The binder covered a mostly helical surface of a glutathione S-transferase family protein from Rhodobacterales. Acidic and basic side chains lined this site, alongside an aromatic patch and two proline-containing loops.

Target sequence: MAYHLYWLSGVPSVWRVMLALNLKKIRYTETRFDPGSAEMSDPSFLQINPRGQVPVLMTPDGPIRESLAILAYLDRVKSEPPLFGRSATEAGVIWQWIMDYENHLRGAMVTLATIAFTGEQKTRAADLAGAMQVGVREFATILHRLRLMPWLGGNKISAADIVLYPGIQWMRRSLDHLEPSELHDMMHNPALKNWEQKIERLPKFERTVPPGWSTDAPMNIVGLA

Starting nanobody (VHH): QLQLQESGPGLVKPSETLSLTCTVSGGSVKSLRYLWGWIRQPPGKGLEWIGDIRLGEYPKYNPSLENRVTISVDTSKNQFSLKLSSVTAADTAVYYCARFESIGKGKLRLDVRGQGTLVTVSS

Computed backbone of the complex, before any changes:
């Protein structure tokens, strides 16, 4: 096997890589770490990734860390289906959606998840309100896009969809534990549900779903950061 | 248009296992927004939630039944199933498969229900 994935269940960046590997039909072997174990601090793993984080993809050319770097690598190894488009405009739009999420929404998602799964709604009420406000603003743009285009990057599935989908599922899980809100209502928008359904209908999608990902059991919050 | 259809034996002997399958059409059991599960209505009584499951999650069961119930999903057939072991006459009911949606605060709404199938436990 040419590829080996080091991963941890429920981590959005890991899910991105698994979706990409699945979409490109690339075979790989895997090592799954347990949440809270010392395996990621082991010296042998730190030689592979000095930050002790997942995902890491072992390739014939050595390890690659960082989910976006892994996606870029996989897109060069196997061009079909293209994750970053075929033109300058397509690439720019796809990257714009990725970076909008990374820079402007992911932090709010992490805050919502932390508060929801640790029960800090009262003690961190101002942080919660701020994260909700960011979520509403960013989702207004996402929902507008999905009314106009079948995928975030345009007419075909791309890295924009793969990057945002896992984070949006984390937001849904977080909101399931919180009082109903404007952001909660936005997550019921038909355009969003239809977009998610299209991703979930991809062949063998179920193989990418985090095992043991329960709404009643907190996910490893550390993996979100 | 989503449709849910129950199938399985209508008659089960006491102490045996009740086994039902729900076939989903017009939708997918792979969805992460919906939960798939079972409810039942014993004669002359109200609806009782049996349990539900969402892909990638642990199933949740009614505490009164959890030692006897198993709910599972078959993504290849777009189906989900119920097994209830060690049945007695008290388990005679109309059984419905159902799709649920979370409405916040850990609560679920019954979104779609099948027609139901009567299962009689002969004493």
């Amino acid at each position: 096997m040419a590829y080996h994935l080091y991963w941890l269940s429920g981590v959005p960046s890991v899910w991105r890589v698994m979706l990409a590997l699945n979409l490109k039909k690339i075979r790989y072997t895997e090592t799954r770490f347990d949440p809270g174990s010392a395996e990621m601090s082991d010296p042998s793993f730190l030689q592979i990734n000095p930050r002790g984080q997942v995902p890491v993809l072992m390739t014939p050319d050595g390890p690659i860390r960082e989910s976006l770097a892994i996606l870029a690598y996989l897109d060069r190894v196997k061009s079909e289906p293209p994750l970053f488009g075929r033109s300058a405009t397509e690439a720019g739009v796809i990257w714009q959606w990725i970076m909008d999420y990374e820079n402007h929404l992911r932090g709010a998602m992490v805050t919502l998840a932390t508060i929801a799964f640790t029960g800090e709604q009262k003690t961190r009420a101002a942080d919660l309100a701020g994260a909700m406000q960011v979520g509403v603003r960013e989702f207004a743009t996402i929902l507008h896009r999905l009314r106009l285009m079948p995928w975030l990057g345009g007419n075909k599935i791309s890295a924009a969809d793969i990057v945002l989908y896992p984070g949006i599922q984390w937001m849904r899980r977080s909101l399931d534990h919180l009082e109903p809100s404007e952001l909660h209502d936005m997550m019921h928008n038909p355009a969003l549900k239809n977009w998610e359904q299209k991703i979930e209908r991809l062949p063998k999608f179920e193989r990418t779903v985090p095992p043991g990902w329960s709404t009643d059991a907190p996910m490893n919050i550390v993996g979100l950061a | 248009q989503l449709q849910l259809q129950e199938s399985g034996p209508g008659l089960v002997k006491p102490s045996e296992t009740l086994s039902l399958t729900c076939t989903v059409s017009g939708g997918s059991v792979k969805s992460l927004r919906y939960l798939w599960g079972w409810i039942r209505q014993p004669p002359g009584k109200g609806l009782e939630w049996i349990g539900d499951i969402r892909l990638g999650e642990y199933p949740k069961y009614n505490p009164s039944l959890e030692n006897r119930v198993t709910i599972s999903v078959d993504t290849s057939k777009n189906q989900f199933s119920l097994k209830l072991s060690s049945v007695t006459a008290a388990d005679t009911a109309v059984y419905y498969c159902a799709r649920f949606e979370s409405i916040g605060k850990g609560k679920l709404r019954l979104d779609v229900r099948g027609q139901g199938t009567l299962v009689t436990v002969s004493s």

Every structure and outcome here was computed, and none was measured. Residues are numbered sequentially along each chain, not by an antibody scheme.

## Variant 1: S31N

Ser31, in the binder's CDR1, only grazed target Glu200. The S31N substitution greatly reduced predicted affinity. No reliable pose emerged, and so slight an original contact did not explain the loss.

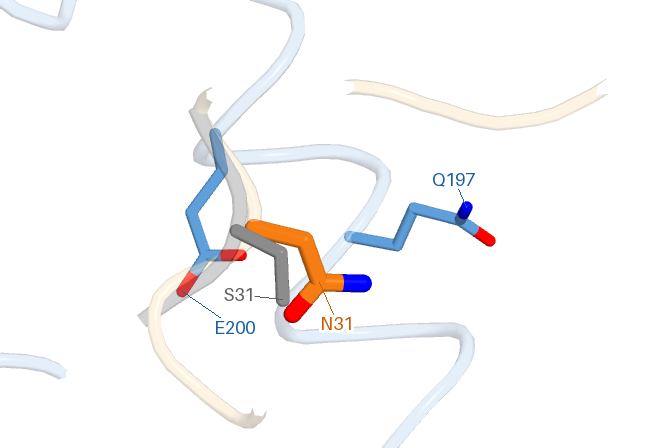
S31N overlaid on the earlier pose near target Gln197 and Glu200, with the old side chain gray, the new one orange and target residues blue. These views use one predicted model apiece and draw its polar contacts as dashes; the discussion ignores those that don't recur across predictions.

## Variant 2: R54N

Arg54 in CDR2 formed a salt bridge with target Asp176. Judged against the starting design, R54N conferred much weaker predicted binding. The variant could not be placed with confidence, perhaps because short, neutral asparagine could not replace the charge pair.

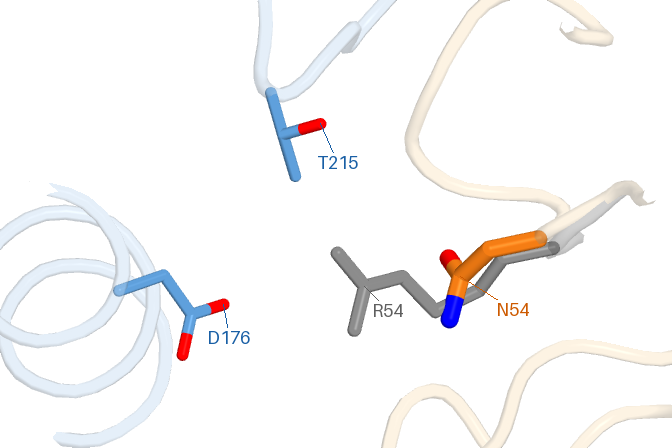
R54N overlaid on the earlier pose, with target Asp176 and Thr215.

## Variant 3: G56E

Gly56 in CDR2 shared a backbone hydrogen bond with target Gly212. The computed outcome of G56E was a loss of binding. The pose was uncertain, but an added negative charge may have been unwelcome near target Glu206.

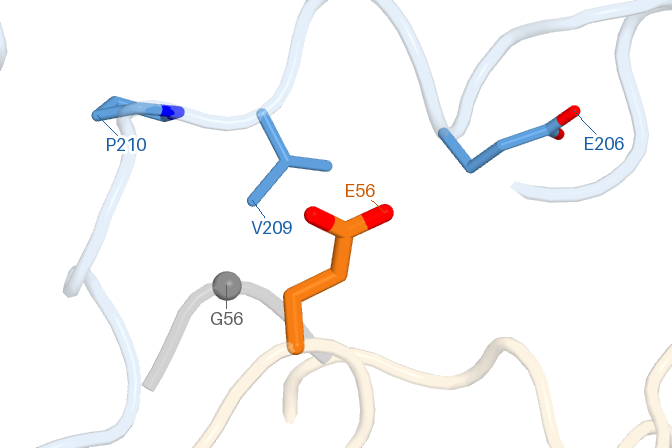
G56E beside target Glu206, Val209 and Pro210.

## Variant 4: G56R

The same glycine, bonded to target Gly212, was next replaced by arginine. The sequence containing G56R was predicted to bind far more tightly and became the best design so far. Arg56 kept the backbone bond, lay against target Val209 and Pro211, and hydrogen-bonded to the backbone of target Glu206, Arg207 and Val209. Its guanidinium group probably suited this loop by donating to several carbonyl oxygens at once.

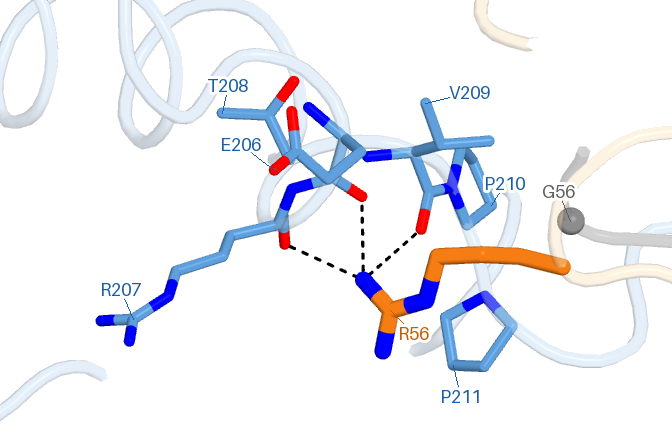
G56R beside target residues Glu206 through Pro211.

## Variant 5: L32F

With G56R carried forward, Leu32 in CDR1 nestled against target Trp15, Phe205 and Val209. The L32F substitution sharply reduced predicted affinity. No dependable pose was found, suggesting that this hydrophobic patch could not accommodate a larger, rigid ring.

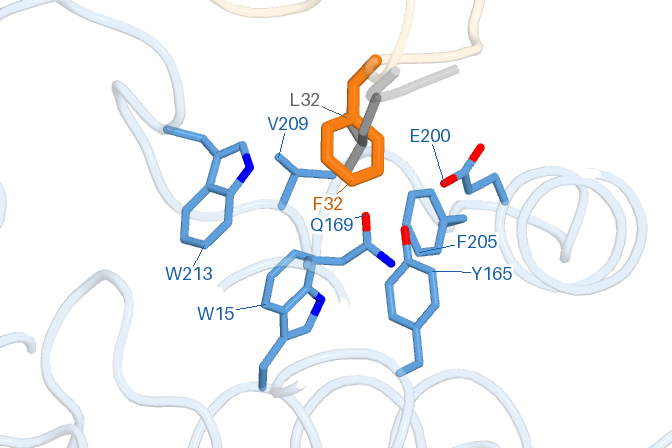
L32F among target residues including Trp15, Phe205 and Val209.

## Variant 6: I103L

Ile103 in CDR3 brushed target Pro180 and His184. Against the best design so far, I103L conferred diminished binding in the model. Leucine kept only a faint contact with Pro180, a difference too small to explain the result.

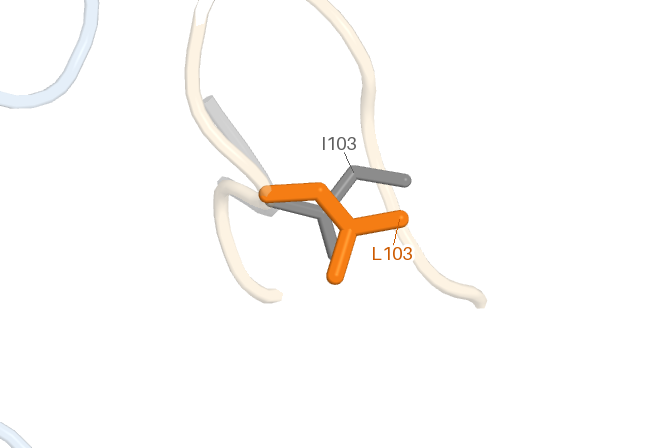
I103L, with no target residue close enough to be drawn.

## Variant 7: I103Y

Tyrosine then replaced the same isoleucine at the fringe of target Pro180 and His184. The predicted outcome of I103Y was a loss of binding. Tyr103 rested on target His188, and binder Ser102 gained a backbone hydrogen bond to that histidine. However, binder Arg33, Leu55 and Arg56 lost their packing against target Lys193, Glu206 and Pro211, respectively, which may have outweighed the gains.

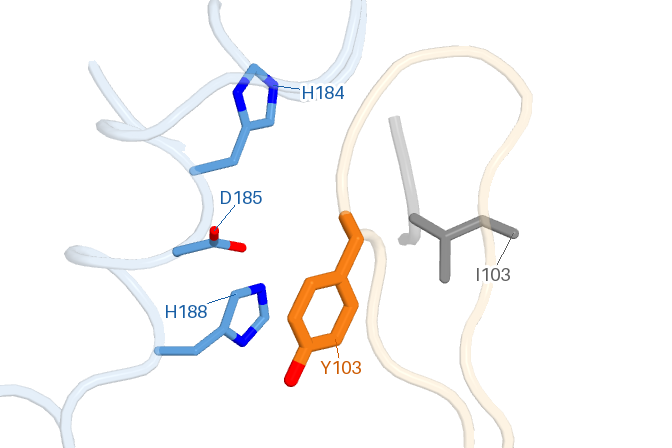
I103Y beside target His184, Asp185 and His188.

## Variant 8: R56K

Binder Arg56 gripped the backbone of target Glu206, Arg207 and Val209. The sequence containing R56K was predicted to bind far more loosely. Its placement was unreliable. Lysine preserved the charge, so arginine's broad array of hydrogen-bond donors probably mattered.

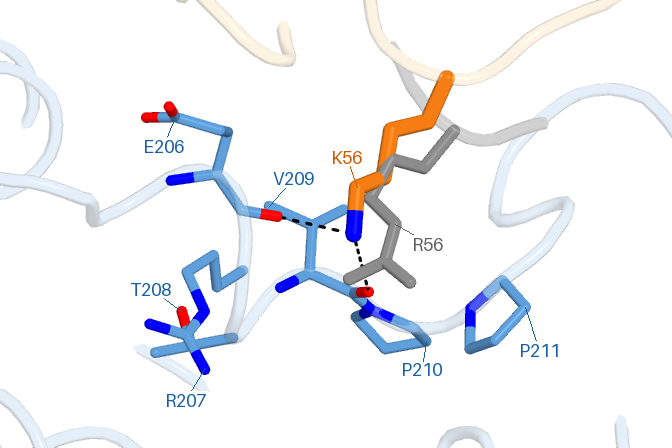
R56K beside target residues Glu206 through Pro211.

## Variant 9: Y58N

Tyr58 in CDR2 lay against target Gly212. The Y58N substitution reduced computed affinity. Asn58 made no lasting contact, and binder Arg56 lost its packing on target Pro211, suggesting that the ring helped seat CDR2 in this design.

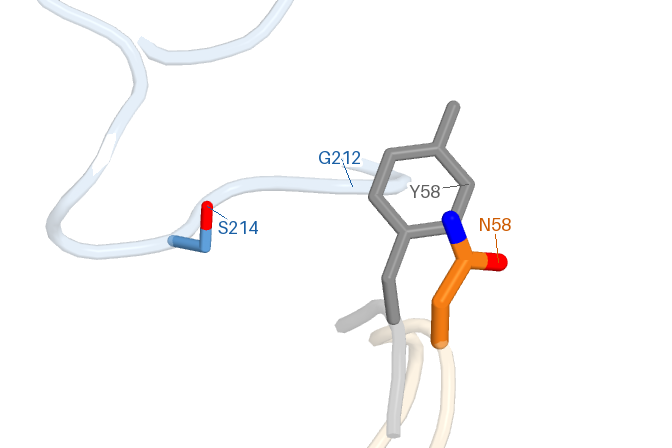
Y58N beside target Gly212 and Ser214.

## Variant 10: R54I

Binder Arg54 paired with target Asp176 and leaned on target Arg173 despite their like charges. Compared with the best design so far, R54I conferred much poorer predicted binding. No trustworthy pose resulted. As with asparagine, losing the salt bridge probably cost more than any relief from repulsion could repay.

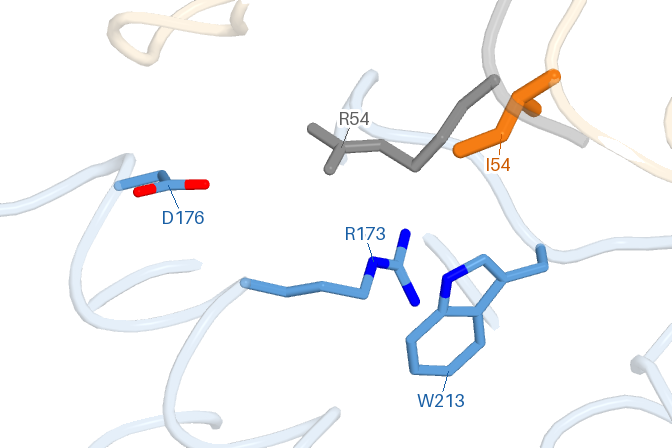
R54I beside target Arg173, Asp176 and Trp213.

## Variant 11: R56M

Besides its hydrogen bonds, binder Arg56 made packing contacts with target Val209 and Pro211. The modelled outcome of R56M was a large loss of binding. The complex was poorly defined. Methionine offered length but no side-chain donors, again pointing to the importance of the guanidinium group.

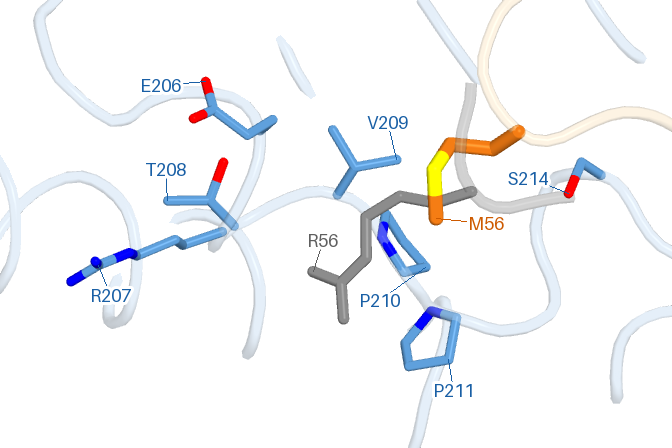
R56M beside target Glu206 through Pro211 and Ser214.

## Variant 12: G104M

Gly104 in CDR3 lightly touched target Leu175, Asp176, Leu178 and His184. The sequence containing G104M was predicted to bind much more loosely. Met104 met target Pro180, and CDR1 gained contacts with target Arg201 and Leu202. Meanwhile, binder Leu32 lost target Phe205, and binder Arg54 lost its salt bridge to target Asp176. The added bulk seemed to shift the binder off these anchors.

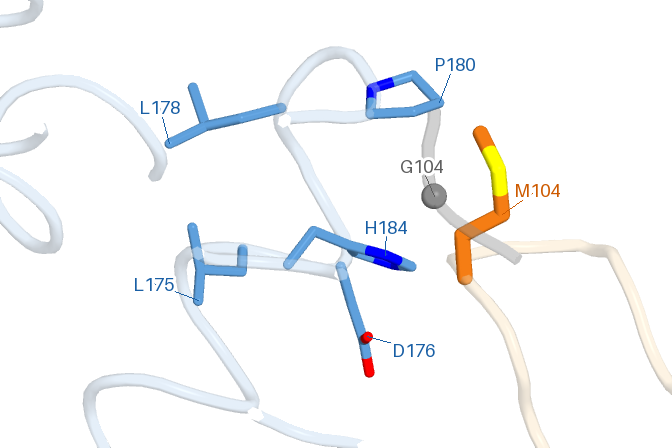
G104M among target Leu175, Asp176, Leu178, Pro180 and His184.

## Variant 13: R33S

Arg33 in CDR1 formed salt bridges with target Glu196 and Glu200, but also pressed against target Arg172 and Lys193. The R33S substitution enhanced predicted affinity and joined G56R in the best design so far. Ser33 retained only the packing on Arg172. Removing a bulky positive group from beside basic residues was apparently worth more than the salt bridges.

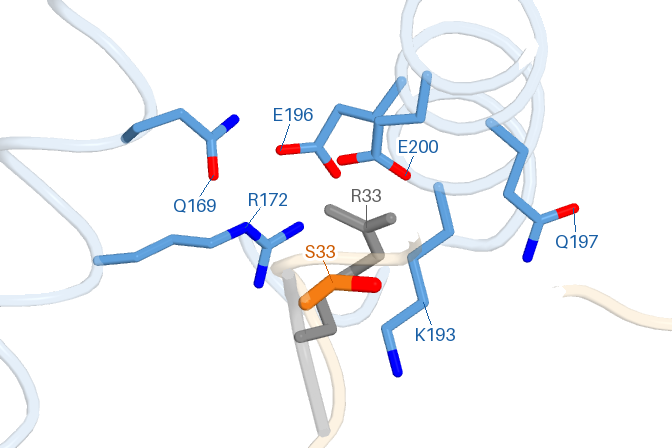
R33S among target residues including Arg172, Lys193, Glu196 and Glu200.

## Variant 14: K105V

Lys105 in CDR3 formed a salt bridge with target Glu179, lay along it and Pro180, and made backbone hydrogen bonds with target Asp176 and Leu178. Judged against the best design so far, K105V conferred improved predicted binding and was kept. Val105 held the Leu178 bond and fitted against target His177, Leu178 and Glu179, although neither it nor binder Gly106 still bonded to Asp176. The compact, branched side chain may have favored an extended backbone matching this loop.

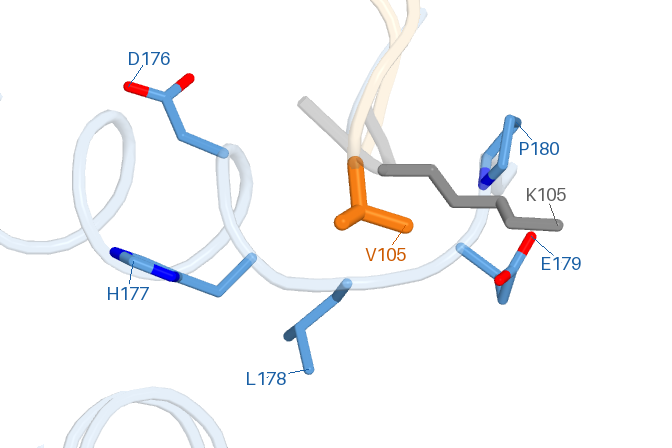
K105V beside target residues Asp176 through Pro180.

## Variant 15: Y58N

With R33S and K105V now present, binder Tyr58 rested on target Gly212 and Thr215. The computed outcome of Y58N was no real change in binding, and tyrosine stayed. Asn58 merely skimmed target Gly212 and Ser214. The same substitution had been harmful earlier, so the ring may have mattered less once other positions had changed.

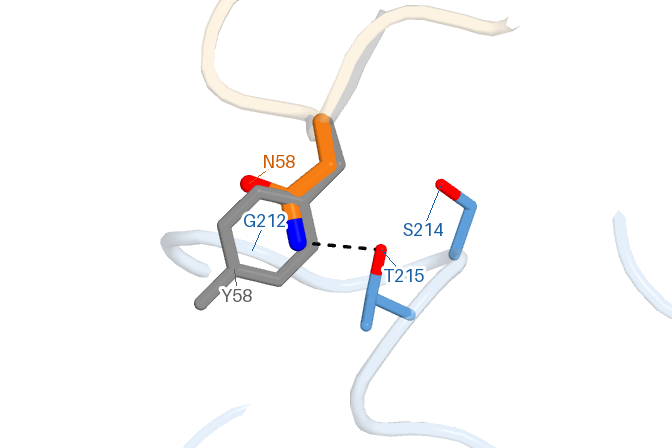
Y58N beside target Gly212, Ser214 and Thr215.

## Variant 16: I103L

In the same background, binder Ile103 made glancing contacts with target Pro180, His184 and His188. The sequence containing I103L was predicted to bind far more loosely. Leu103 had no consistent target contact. Such faint contacts did not explain the loss, though isoleucine's branching near the backbone may have helped shape CDR3.

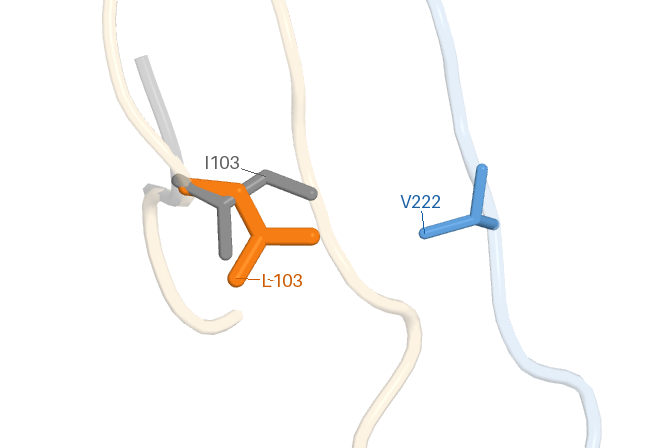
I103L near target Val222, with the earlier binder overlaid on the new pose.

## The final design

The best design overall combined R33S, G56R and K105V. It had a confidently modelled interface and was predicted to bind far better than the starting nanobody.

Final sequence: QLQLQESGPGLVKPSETLSLTCTVSGGSVKSLSYLWGWIRQPPGKGLEWIGDIRLREYPKYNPSLENRVTISVDTSKNQFSLKLSSVTAADTAVYYCARFESIGVGKLRLDVRGQGTLVTVSS

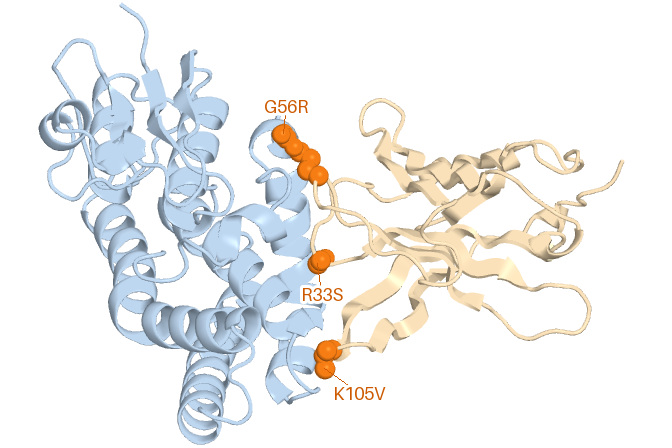
The final complex, with the target pale blue, the binder pale orange and the side chains changed from the start as orange spheres.

## What the target wants from a binder

The predictions favored three anchors on the binder: Arg56 to hydrogen-bond with the target backbone around Glu206 and Arg207, Arg54 to pair with target Asp176, and Leu32 to fit against target Trp15, Phe205 and Val209. They also favored a small, neutral residue at binder position 33, beside target Arg172, and compact valine at 105, along target His177 to Glu179. Binder Ser31, Ile103 and Gly104 were best retained despite their scant contacts, while the value of Tyr58 depended on the background.

The predictions argued against glutamate, lysine or methionine at binder position 56, removing the charge at 54, and adding bulk at 32 or 104. Even conservative substitutions could be costly, and salt bridges were not equally worth keeping: the one from Arg54 appeared important, whereas those from positions 33 and 105 were given up with a gain in predicted binding.